# Shaping a nanobody to fit an HPt domain

A histidine, the amino acid that HPt domains use to relay phosphoryl groups, stands out on one helix of this binding site, close to a pair of glycines. The target is an HPt domain-containing protein from an Acidobacteriota bacterium, and the binder is a 118-residue nanobody. Every structure and outcome here comes from computer modelling, and none has been measured in an experiment.

Target sequence: MRGRKTLDAQALLATVDGDKEFLRRLVDLFFESCPGYLSEMRDSIARGHREGFCKAAHALKGGLGALHADASFDPALQMERIGREGNLAEAGQLQTVLEQELELLRPALTDLAERGAG

Starting nanobody: QVKLEESGGGLVQAGGSLRLSCAASGRTSDIYVMGWFRQTPGKERELVAAIQWIYGLPHYADSVKGRFTISRDNAKSTVYLQMNSLKPEDTAVYYCAALLAERGSTYWGPGTQVTVSS

Here is the predicted structure of the unmutated complex.
């Protein structure tokens, strides 16, 4: 988890074929969805609600993978694994790490969408 | 691999309507977003509409808001674009695209021509 890039900007720009409008719309779509995923995950930890946790973690991980957000993707992947196979009670600290990485991700994505790759 | 096939393009008079369909086949379980782009002669390709696959959250370019509606049928792995109140400026080749969740790969359809006569 430590040492991964907040955002692989070149990979993301390649994914959208350098299209700044498409990039902006993907960023908007992700951050409109993100609070719902995080809320469902926290509620599911509190209730021991494994299926809901897995679905939300999977959706969040999928979006982070599509955006090449490596630093956020890694903890999201671990959350998904905990949902499938692990002890849900142990997920709280990891979700805090994930949320911290997402706070770093937002300005990185916004800056890229506004300036492009160059 | 994901393969995309568009249908529904054609010639229509201004003020008319068309409905585009794009069927995805192959490994469609990894789709994060599907959408439509268009390209007019002499211009860059632009996003028209996109829809988040799991939750169905749509996005639209400002130029088509209120006139176009994107929707999806997850069971058929198909995305639709209902285009109403068509204008000559909507004339373009319309491309379907699918953005995959975990690898950030984008797949494109071959495109379908939409021509709006005045």
């Amino acid at each position: 988890m430590r040492g991964r890039k907040t955002l692989d900007a070149q990979a993301l720009l390649a994914t959208v074929d350098g299209d700044k409008e498409f990039l902006r719309r993907l960023v908007d779509l992700f951050f409109e969805s993100c609070p719902g995923y995080l809320s469902e995950m926290r509620d599911s930890i509190a209730r021991g609600h494994r299926e809901g946790f897995c679905k939300a973690a999977h959706a969040l991980k999928g979006g982070l993978g599509a955006l090449h957000a490596d630093a956020s993707f890694d903890p999201a992947l671990q959350m998904e694994r905990i949902g499938r196979e692990g002890n849900l009670a142990e997920a709280g600290q990891l979700q805090t790490v994930l949320e911290q990485e997402l706070e770093l991700l937002r300005p990185a994505l916004t800056d890229l969408a506004e300036r492009g790759a160059g | 691999q994901v393969k995309l096939e568009e249908s529904g393009g054609g010639l229509v008079q201004a003020g008319g309507s068309l409905r585009l369909s794009c069927a995805a086949s192959g490994r469609t379980s990894d789709i994060y977003v599907m959408g439509w782009f268009r390209q007019t002669p002499g211009k860059e390709r632009e996003l028209v509409a996109a829809i988040q696959w799991i939750y169905g959250l749509p996005h639209y370019a400002d130029s088509v808001k209120g006139r176009f509606t994107i929707s999806r049928d997850n069971a058929k792995s198909t995305v639709y674009l209902q285009m109403n109140s068509l204008k000559p400026e909507d004339t373009a080749v319309y491309y379907c695209a699918a953005l995959l969740a975990e690898r950030g790969s984008t797949y494109w359809g071959p495109g379908t021509q939409v021509t709006v006569s005045s």

Residues are numbered sequentially along each chain, without an antibody numbering scheme. The nanobody begins with its CDR1 and CDR2 loops against the target's helices and CDR3 reaching toward target T15 and A66. Each design mutates the current lead, the best nanobody so far, and is compared with it.

## 1. Y32L

What happens when leucine replaces this CDR1 tyrosine?

Prediction: Y32L is predicted to destabilize the complex greatly. Binder Y32 lies against target G62, G63 and A66, whereas with leucine the model finds no reliable binding arrangement. Glycines leave the helix backbone exposed, and a flat ring probably covers it better than a branched side chain. The starting nanobody remains the current lead.

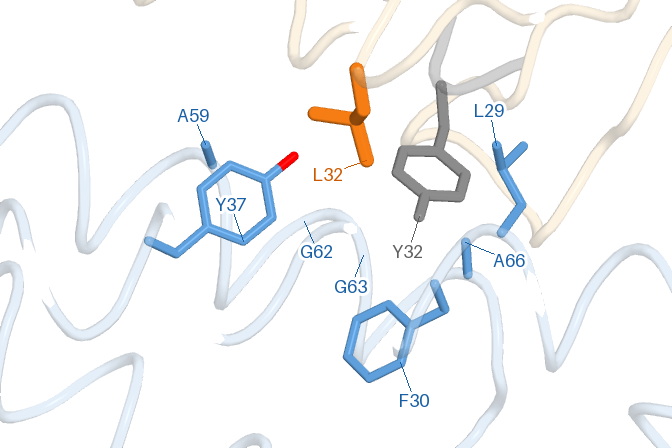
Y32L near target G62, G63 and A66, with the old side chain gray, the new one orange and target residues blue. Here and below, any dashes link polar atoms that lie close in one sampled model; some don't hold up in repeat predictions, and the text doesn't count them.

## 2. Q52F

How does phenylalanine fare in place of this CDR2 glutamine?

Prediction: Predicted affinity decreases, and Q52F is dropped. The glutamine hydrogen-bonds to target Y37, while phenylalanine rests against target L29 and S33 instead. The rigid ring apparently fits too poorly to repay the lost bond.

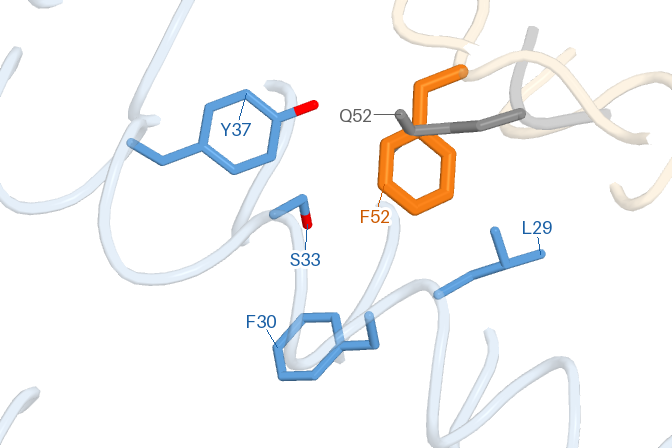
Q52F beside target L29, S33 and Y37.

## 3. H59Y

What does exchanging histidine for tyrosine do in CDR2?

Prediction: H59Y is predicted to improve binding and joins the current lead. The histidine touches target L29 and hydrogen-bonds to target E32, but tyrosine lies against target R25. Arginine offers a long, flat-ended side chain that suits an aromatic partner, which may contribute to the gain.

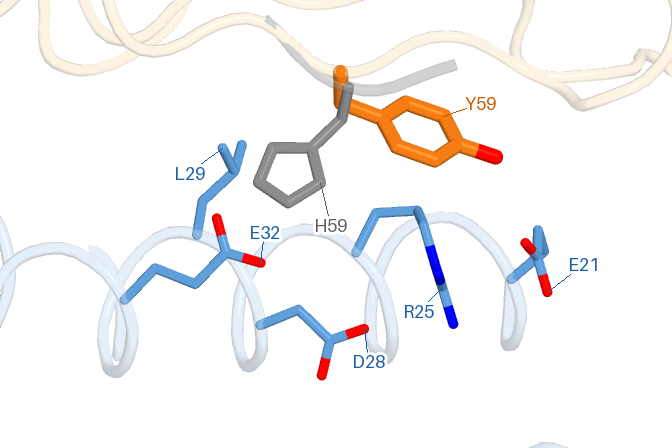
H59Y with target R25, L29 and E32.

## 4. Q52Y

What is the effect of tyrosine at CDR2 position 52?

Prediction: Predicted affinity decreases sharply, so glutamine stays. Its hydrogen bonds to target S33 and Y37 give way to ring contacts with target R25, L26 and L29, and the nanobody shifts. Binder Y55 gains a hydrogen bond to target Y37, but binder L47 loses target R25 and binder L57 loses target L29. The ring seems too bulky for the original arrangement.

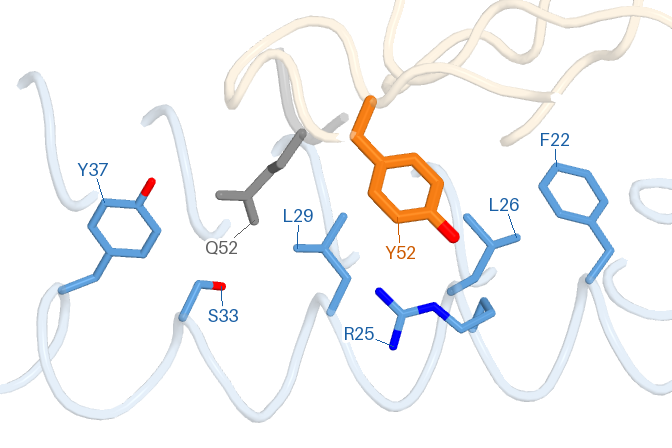
Q52Y among target R25, L26, L29, S33 and Y37.

## 5. G104S

What follows from giving this CDR3 glycine a small side chain?

Prediction: G104S is predicted to impair binding and is not kept. Both residues make a backbone hydrogen bond to target T15, but other contacts rearrange: binder T106 gains target F22, for example, while binder Y32 loses target A66. Glycine may permit a loop shape that serine strains.

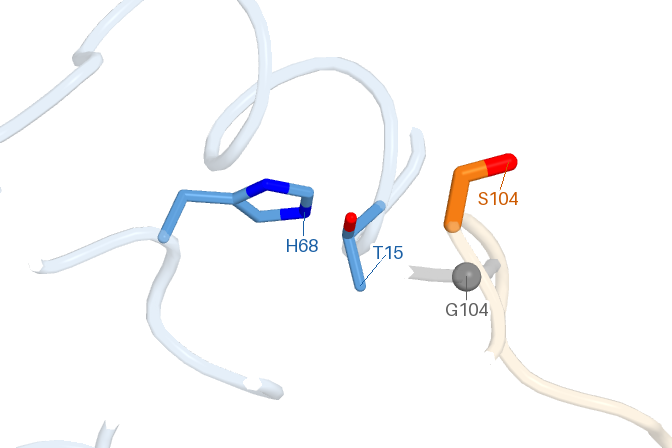
G104S next to target T15 and H68.

## 6. Y32I+V33W

How do isoleucine and tryptophan behave side by side in CDR1?

Prediction: The pair is predicted to destabilize the complex severely and is discarded. In the current lead, binder Y32 covers target G63 and A66, and binder V33 meets target L26. The mutant has no dependable placement on the target. Losing the tyrosine could be enough, though crowding by tryptophan may add to it.

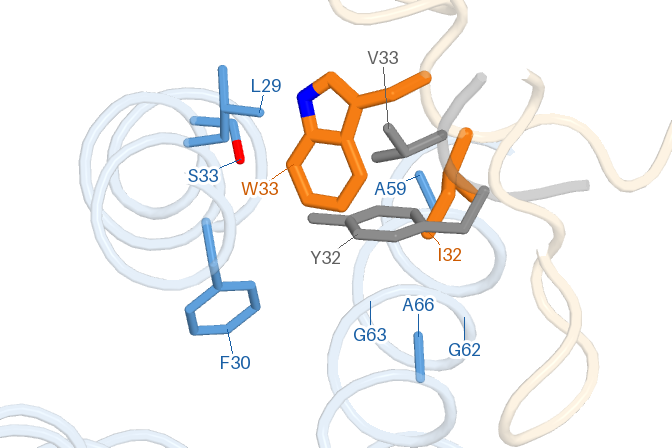
Y32I+V33W near target L29, G62, G63 and A66.

## 7. I54K

What changes when this CDR2 isoleucine becomes lysine?

Prediction: Predicted affinity decreases, leaving the current lead unchanged. Either side chain touches target A59, but the mutant loses the hydrogen bond from binder Q52 to target S33 as Q52 meets target L29. A small nonpolar alanine probably favors isoleucine over a flexible, charged neighbor.

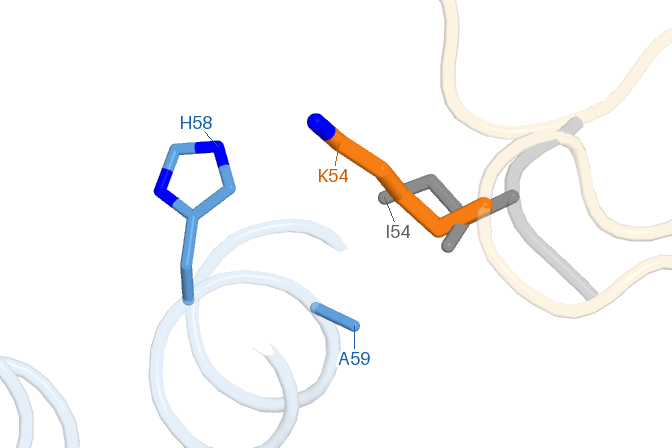
I54K beside target H58 and A59.

## 8. Q52L

How does leucine perform at CDR2 position 52?

Prediction: Q52L is predicted to stabilize the complex greatly and is carried forward with H59Y. Glutamine's hydrogen bonds to target S33 and Y37 disappear, leucine nestles against target L29, and binder Y55 gains contact with target S33. Those bonds are evidently dispensable. Phenylalanine and tyrosine also reach target L29, so leucine's advantage probably lies in its smaller size and adaptable shape.

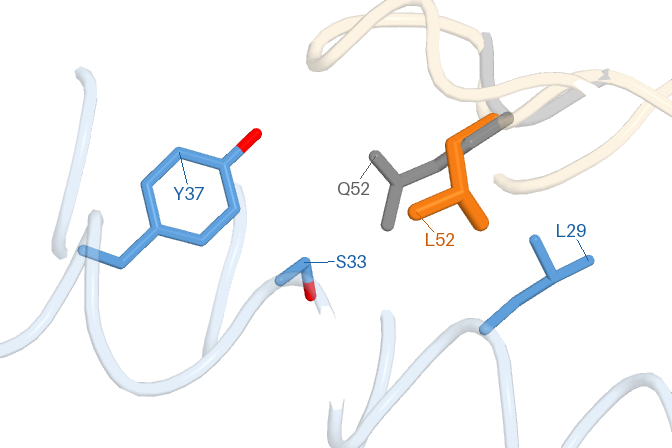
Q52L with target L29, S33 and Y37.

## 9. L99Y

What happens if this CDR3 leucine grows into tyrosine?

Prediction: A large decrease in predicted affinity follows, and leucine stays. Binder L99 fits against target L26 and A66, but the tyrosine variant cannot be placed with confidence. This nonpolar spot between helices likely lacks room for a ring with a polar tip.

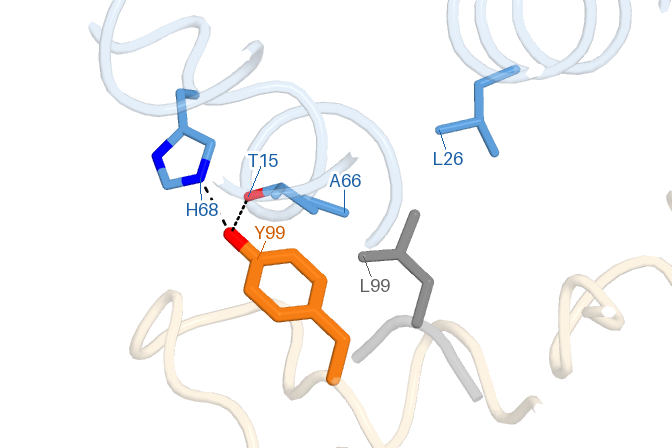
L99Y near target L26 and A66.

## 10. E102D

What does shortening this CDR3 acid do?

Prediction: Predicted affinity is essentially unchanged, and E102D is not adopted. Neither glutamate nor aspartate holds a lasting contact with the target at this stage, so a swap that preserves the charge has little to disturb.

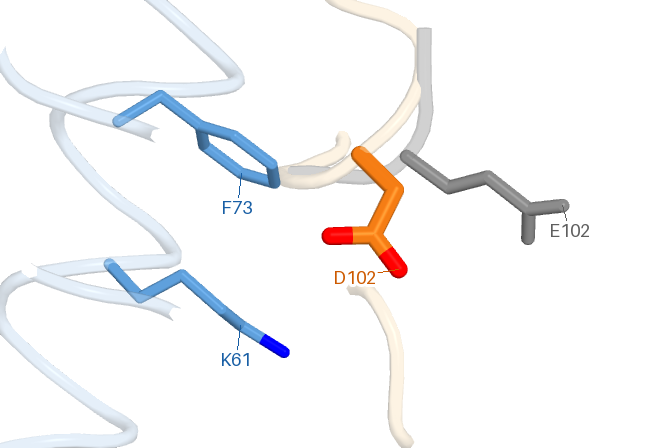
E102D with target K61 and F73.

## 11. Y32D+L100F

How does aspartate in CDR1 combine with phenylalanine in CDR3?

Prediction: The combination is predicted to impair binding severely and is set aside. Binder Y32 ordinarily covers target G63 and A66, while binder L100 only grazes A66. After mutation, no convincing complex emerges. A short, charged side chain seems ill suited to that uncharged patch, but the effect of L100F cannot be separated.

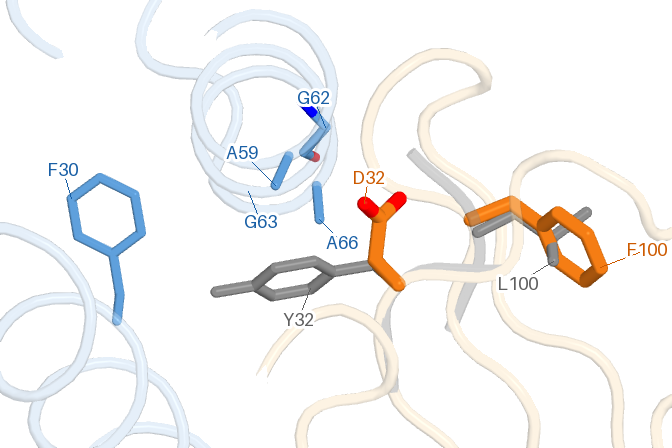
Y32D+L100F, laid onto the earlier design's pose, near target G62, G63 and A66.

## 12. Y55W+L57Y

What comes of enlarging two CDR2 side chains together?

Prediction: Predicted affinity decreases steeply, so neither mutation is kept. Tryptophan at binder position 55 retains target Y37, leaves S33 and reaches E40, K55 and A56. Tyrosine at binder position 57 touches target L29 and E32, as leucine does. Farther away, binder L47 loses target F22, and binder G104 loses its backbone hydrogen bond to target H68. Extra bulk may unsettle the wider interface, although neither mutation can be singled out.

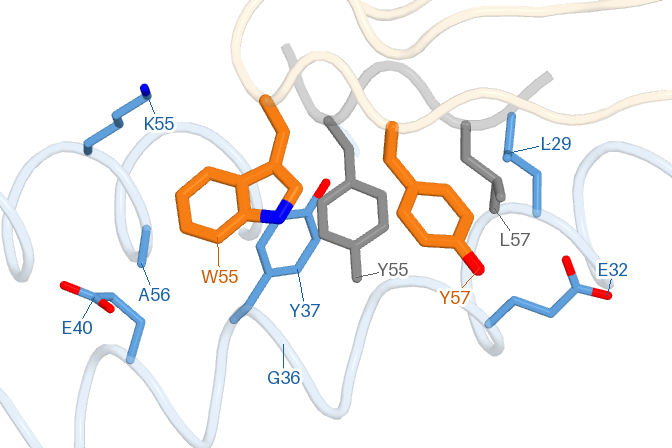
Y55W+L57Y among target L29, E32, Y37, E40, K55 and A56.

## 13. Y32L+T106Q

What results from pairing leucine in CDR1 with glutamine in CDR3?

Prediction: This design is predicted to destabilize the complex greatly, and the current lead stands. Binder Y32 had covered target G63 and A66, and binder T106 had hydrogen-bonded to the backbone of target T15. The mutant's position is now uncertain. Y32L alone behaves this way in design 1, so little can be concluded about T106Q.

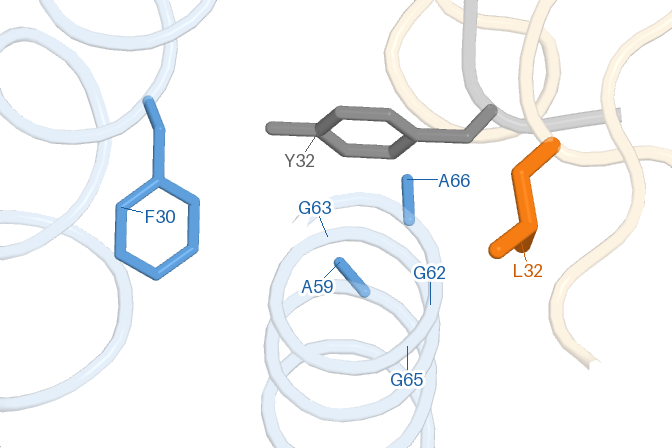
The Y32L mutation of this design, near target G62, G63 and A66.

## 14. A101G+R103A

How does the nanobody respond to trimming two CDR3 side chains?

Prediction: Predicted affinity increases, and both mutations enter the current lead. Binder A101 touches target G62, whereas glycine makes a backbone-to-backbone hydrogen bond with target A66. Binder R103 only brushes target H68, and alanine has no persistent contact. Binder I54 also gains target K55 and H58, and binder Y55 gains target K55, though a couple of contacts elsewhere lapse. A slimmer loop may settle closer to the helix, but the credit belongs to the pair.

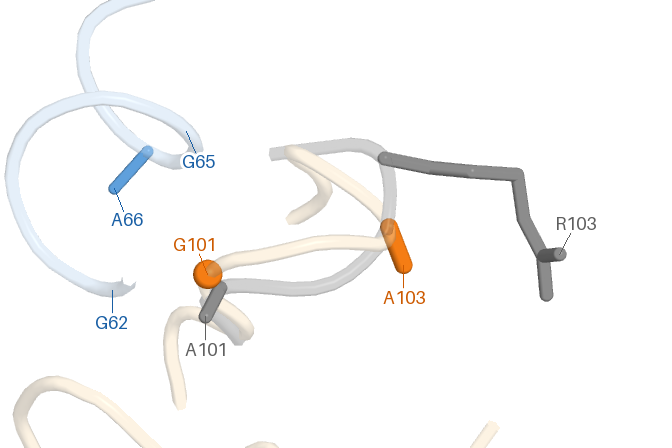
A101G+R103A near target G62, G65 and A66.

## 15. Y59F

What is the effect of removing this CDR2 tyrosine's hydroxyl?

Prediction: Y59F is predicted to impair binding substantially, so tyrosine stays. Both rings lie against target R25 and L29. Binder Y60 gains a backbone hydrogen bond to target R25, while binder Y55 loses target A56 and binder L57 loses target E32. The hydroxyl appears to matter, but the contacts do not explain so large a drop.

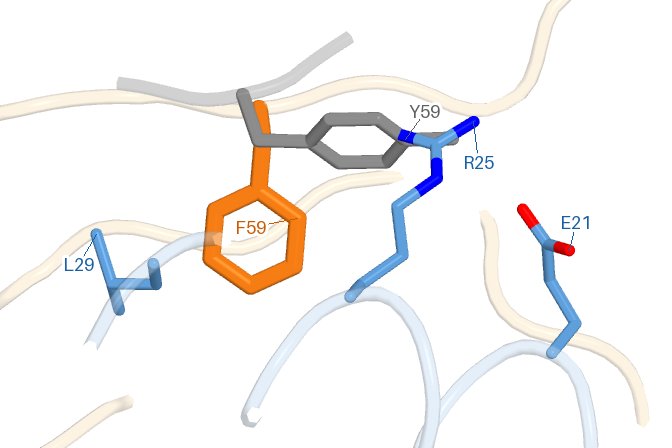
Y59F beside target E21, R25 and L29.

## 16. G104L

How does leucine fare at CDR3 position 104?

Prediction: Predicted affinity decreases drastically, and glycine is retained. Its backbone hydrogen-bonds to target T15 and H68, while the leucine variant has no trustworthy bound structure. Together with the milder loss from serine, this suggests a close backbone approach that suffers more as the side chain grows.

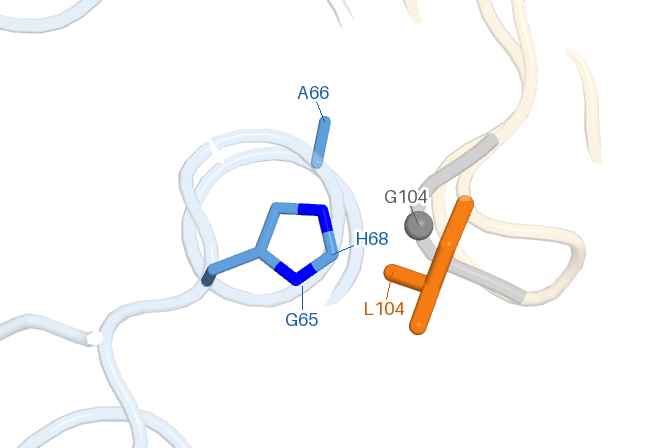
G104L near target G65, A66 and H68.

## 17. L57R+L99I

What do arginine in CDR2 and isoleucine in CDR3 do together?

Prediction: The pair is predicted to leave binding about the same and is not carried forward. Arginine at binder position 57 forms a salt bridge with target E32 but gives up leucine's contact with target L29, which binder L52 and Y59 also lose. Isoleucine at binder position 99 keeps target L26 and A66 and adds F22. These gains and losses may cancel.

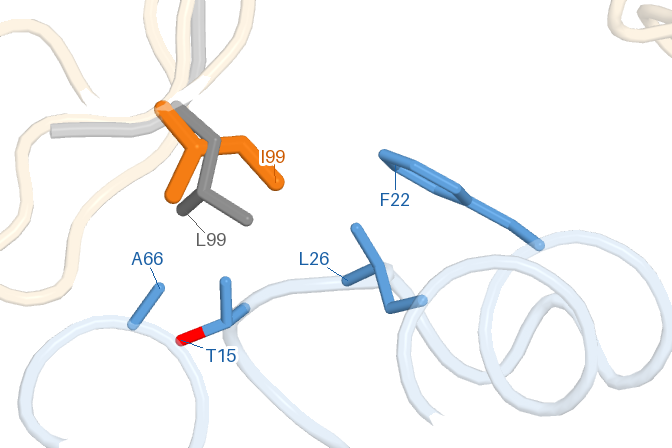
The L99I mutation of this design, with target F22, L26 and A66.

## 18. Y32V+S105H

What happens with valine in CDR1 and histidine in CDR3?

Prediction: The mutations are predicted to destabilize the complex greatly and are dropped. Where binder Y32 spans target G62, G63 and A66, valine reaches only G62. Binder position 105 skims target T15 as either serine or histidine. Binder E102 also loses target F73, and binder G104 loses its bond to target H68. The missing ring is the likelier cause, though it is not isolated here.

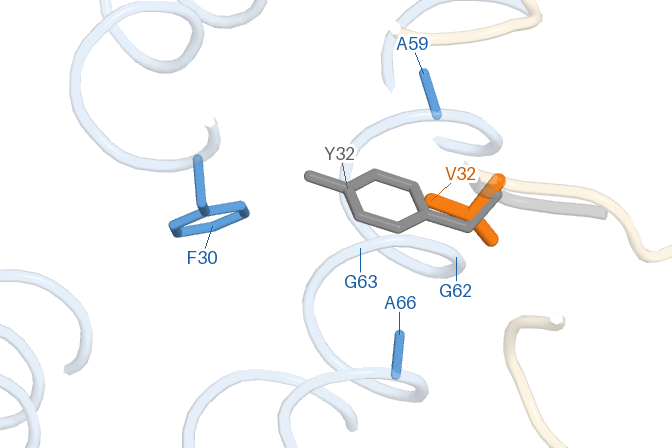
The Y32V mutation of this design, near target G62, G63 and A66.

## What this target wants

The best nanobody overall is design 14, carrying Q52L+H59Y+A101G+R103A. Its interface is modelled with confidence, and its predicted affinity is far higher than that of the starting nanobody.

Final nanobody: QVKLEESGGGLVQAGGSLRLSCAASGRTSDIYVMGWFRQTPGKERELVAAILWIYGLPYYADSVKGRFTISRDNAKSTVYLQMNSLKPEDTAVYYCAALLGEAGSTYWGPGTQVTVSS

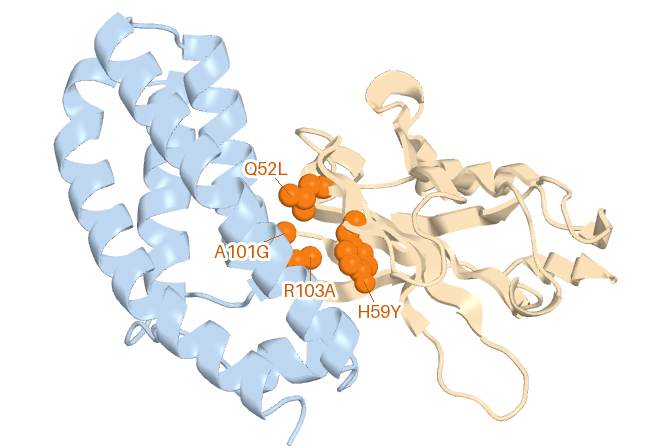
The whole final complex, with the target pale blue, the binder pale orange and the side chains that differ from the start as orange spheres.

In CDR1, the predictions favor binder Y32 lying across target G62, G63 and A66. Every design that replaces it with an aliphatic or acidic residue fares much worse.

In CDR2, they favor a medium-sized nonpolar side chain, binder L52, against target L29, and tyrosine at binder position 59 against target R25 and L29. Binder I54 suits target A59, with binder Y55 against target Y37 and binder L57 against target L29 and E32. Framework F37 and L47 extend the binder's surface to target F22 and R25, respectively.

In CDR3, they favor an aliphatic residue at binder position 99 against target L26 and A66, followed by a slim loop that binds through its backbone. Binder G101, introduced together with A103, bonds to target A66, and binder G104 bonds to target T15 and H68. Binder T106 also holds the backbone of target T15, and in the final model binder E102 forms a salt bridge with target K61.

The predictions disfavor rings at binder positions 52 and 99, lysine at 54, enlarging 55 and 57 together, removing the hydroxyl at 59, and adding a side chain at 104. Across this site, they tend to reward a close fit more than added bulk or charge.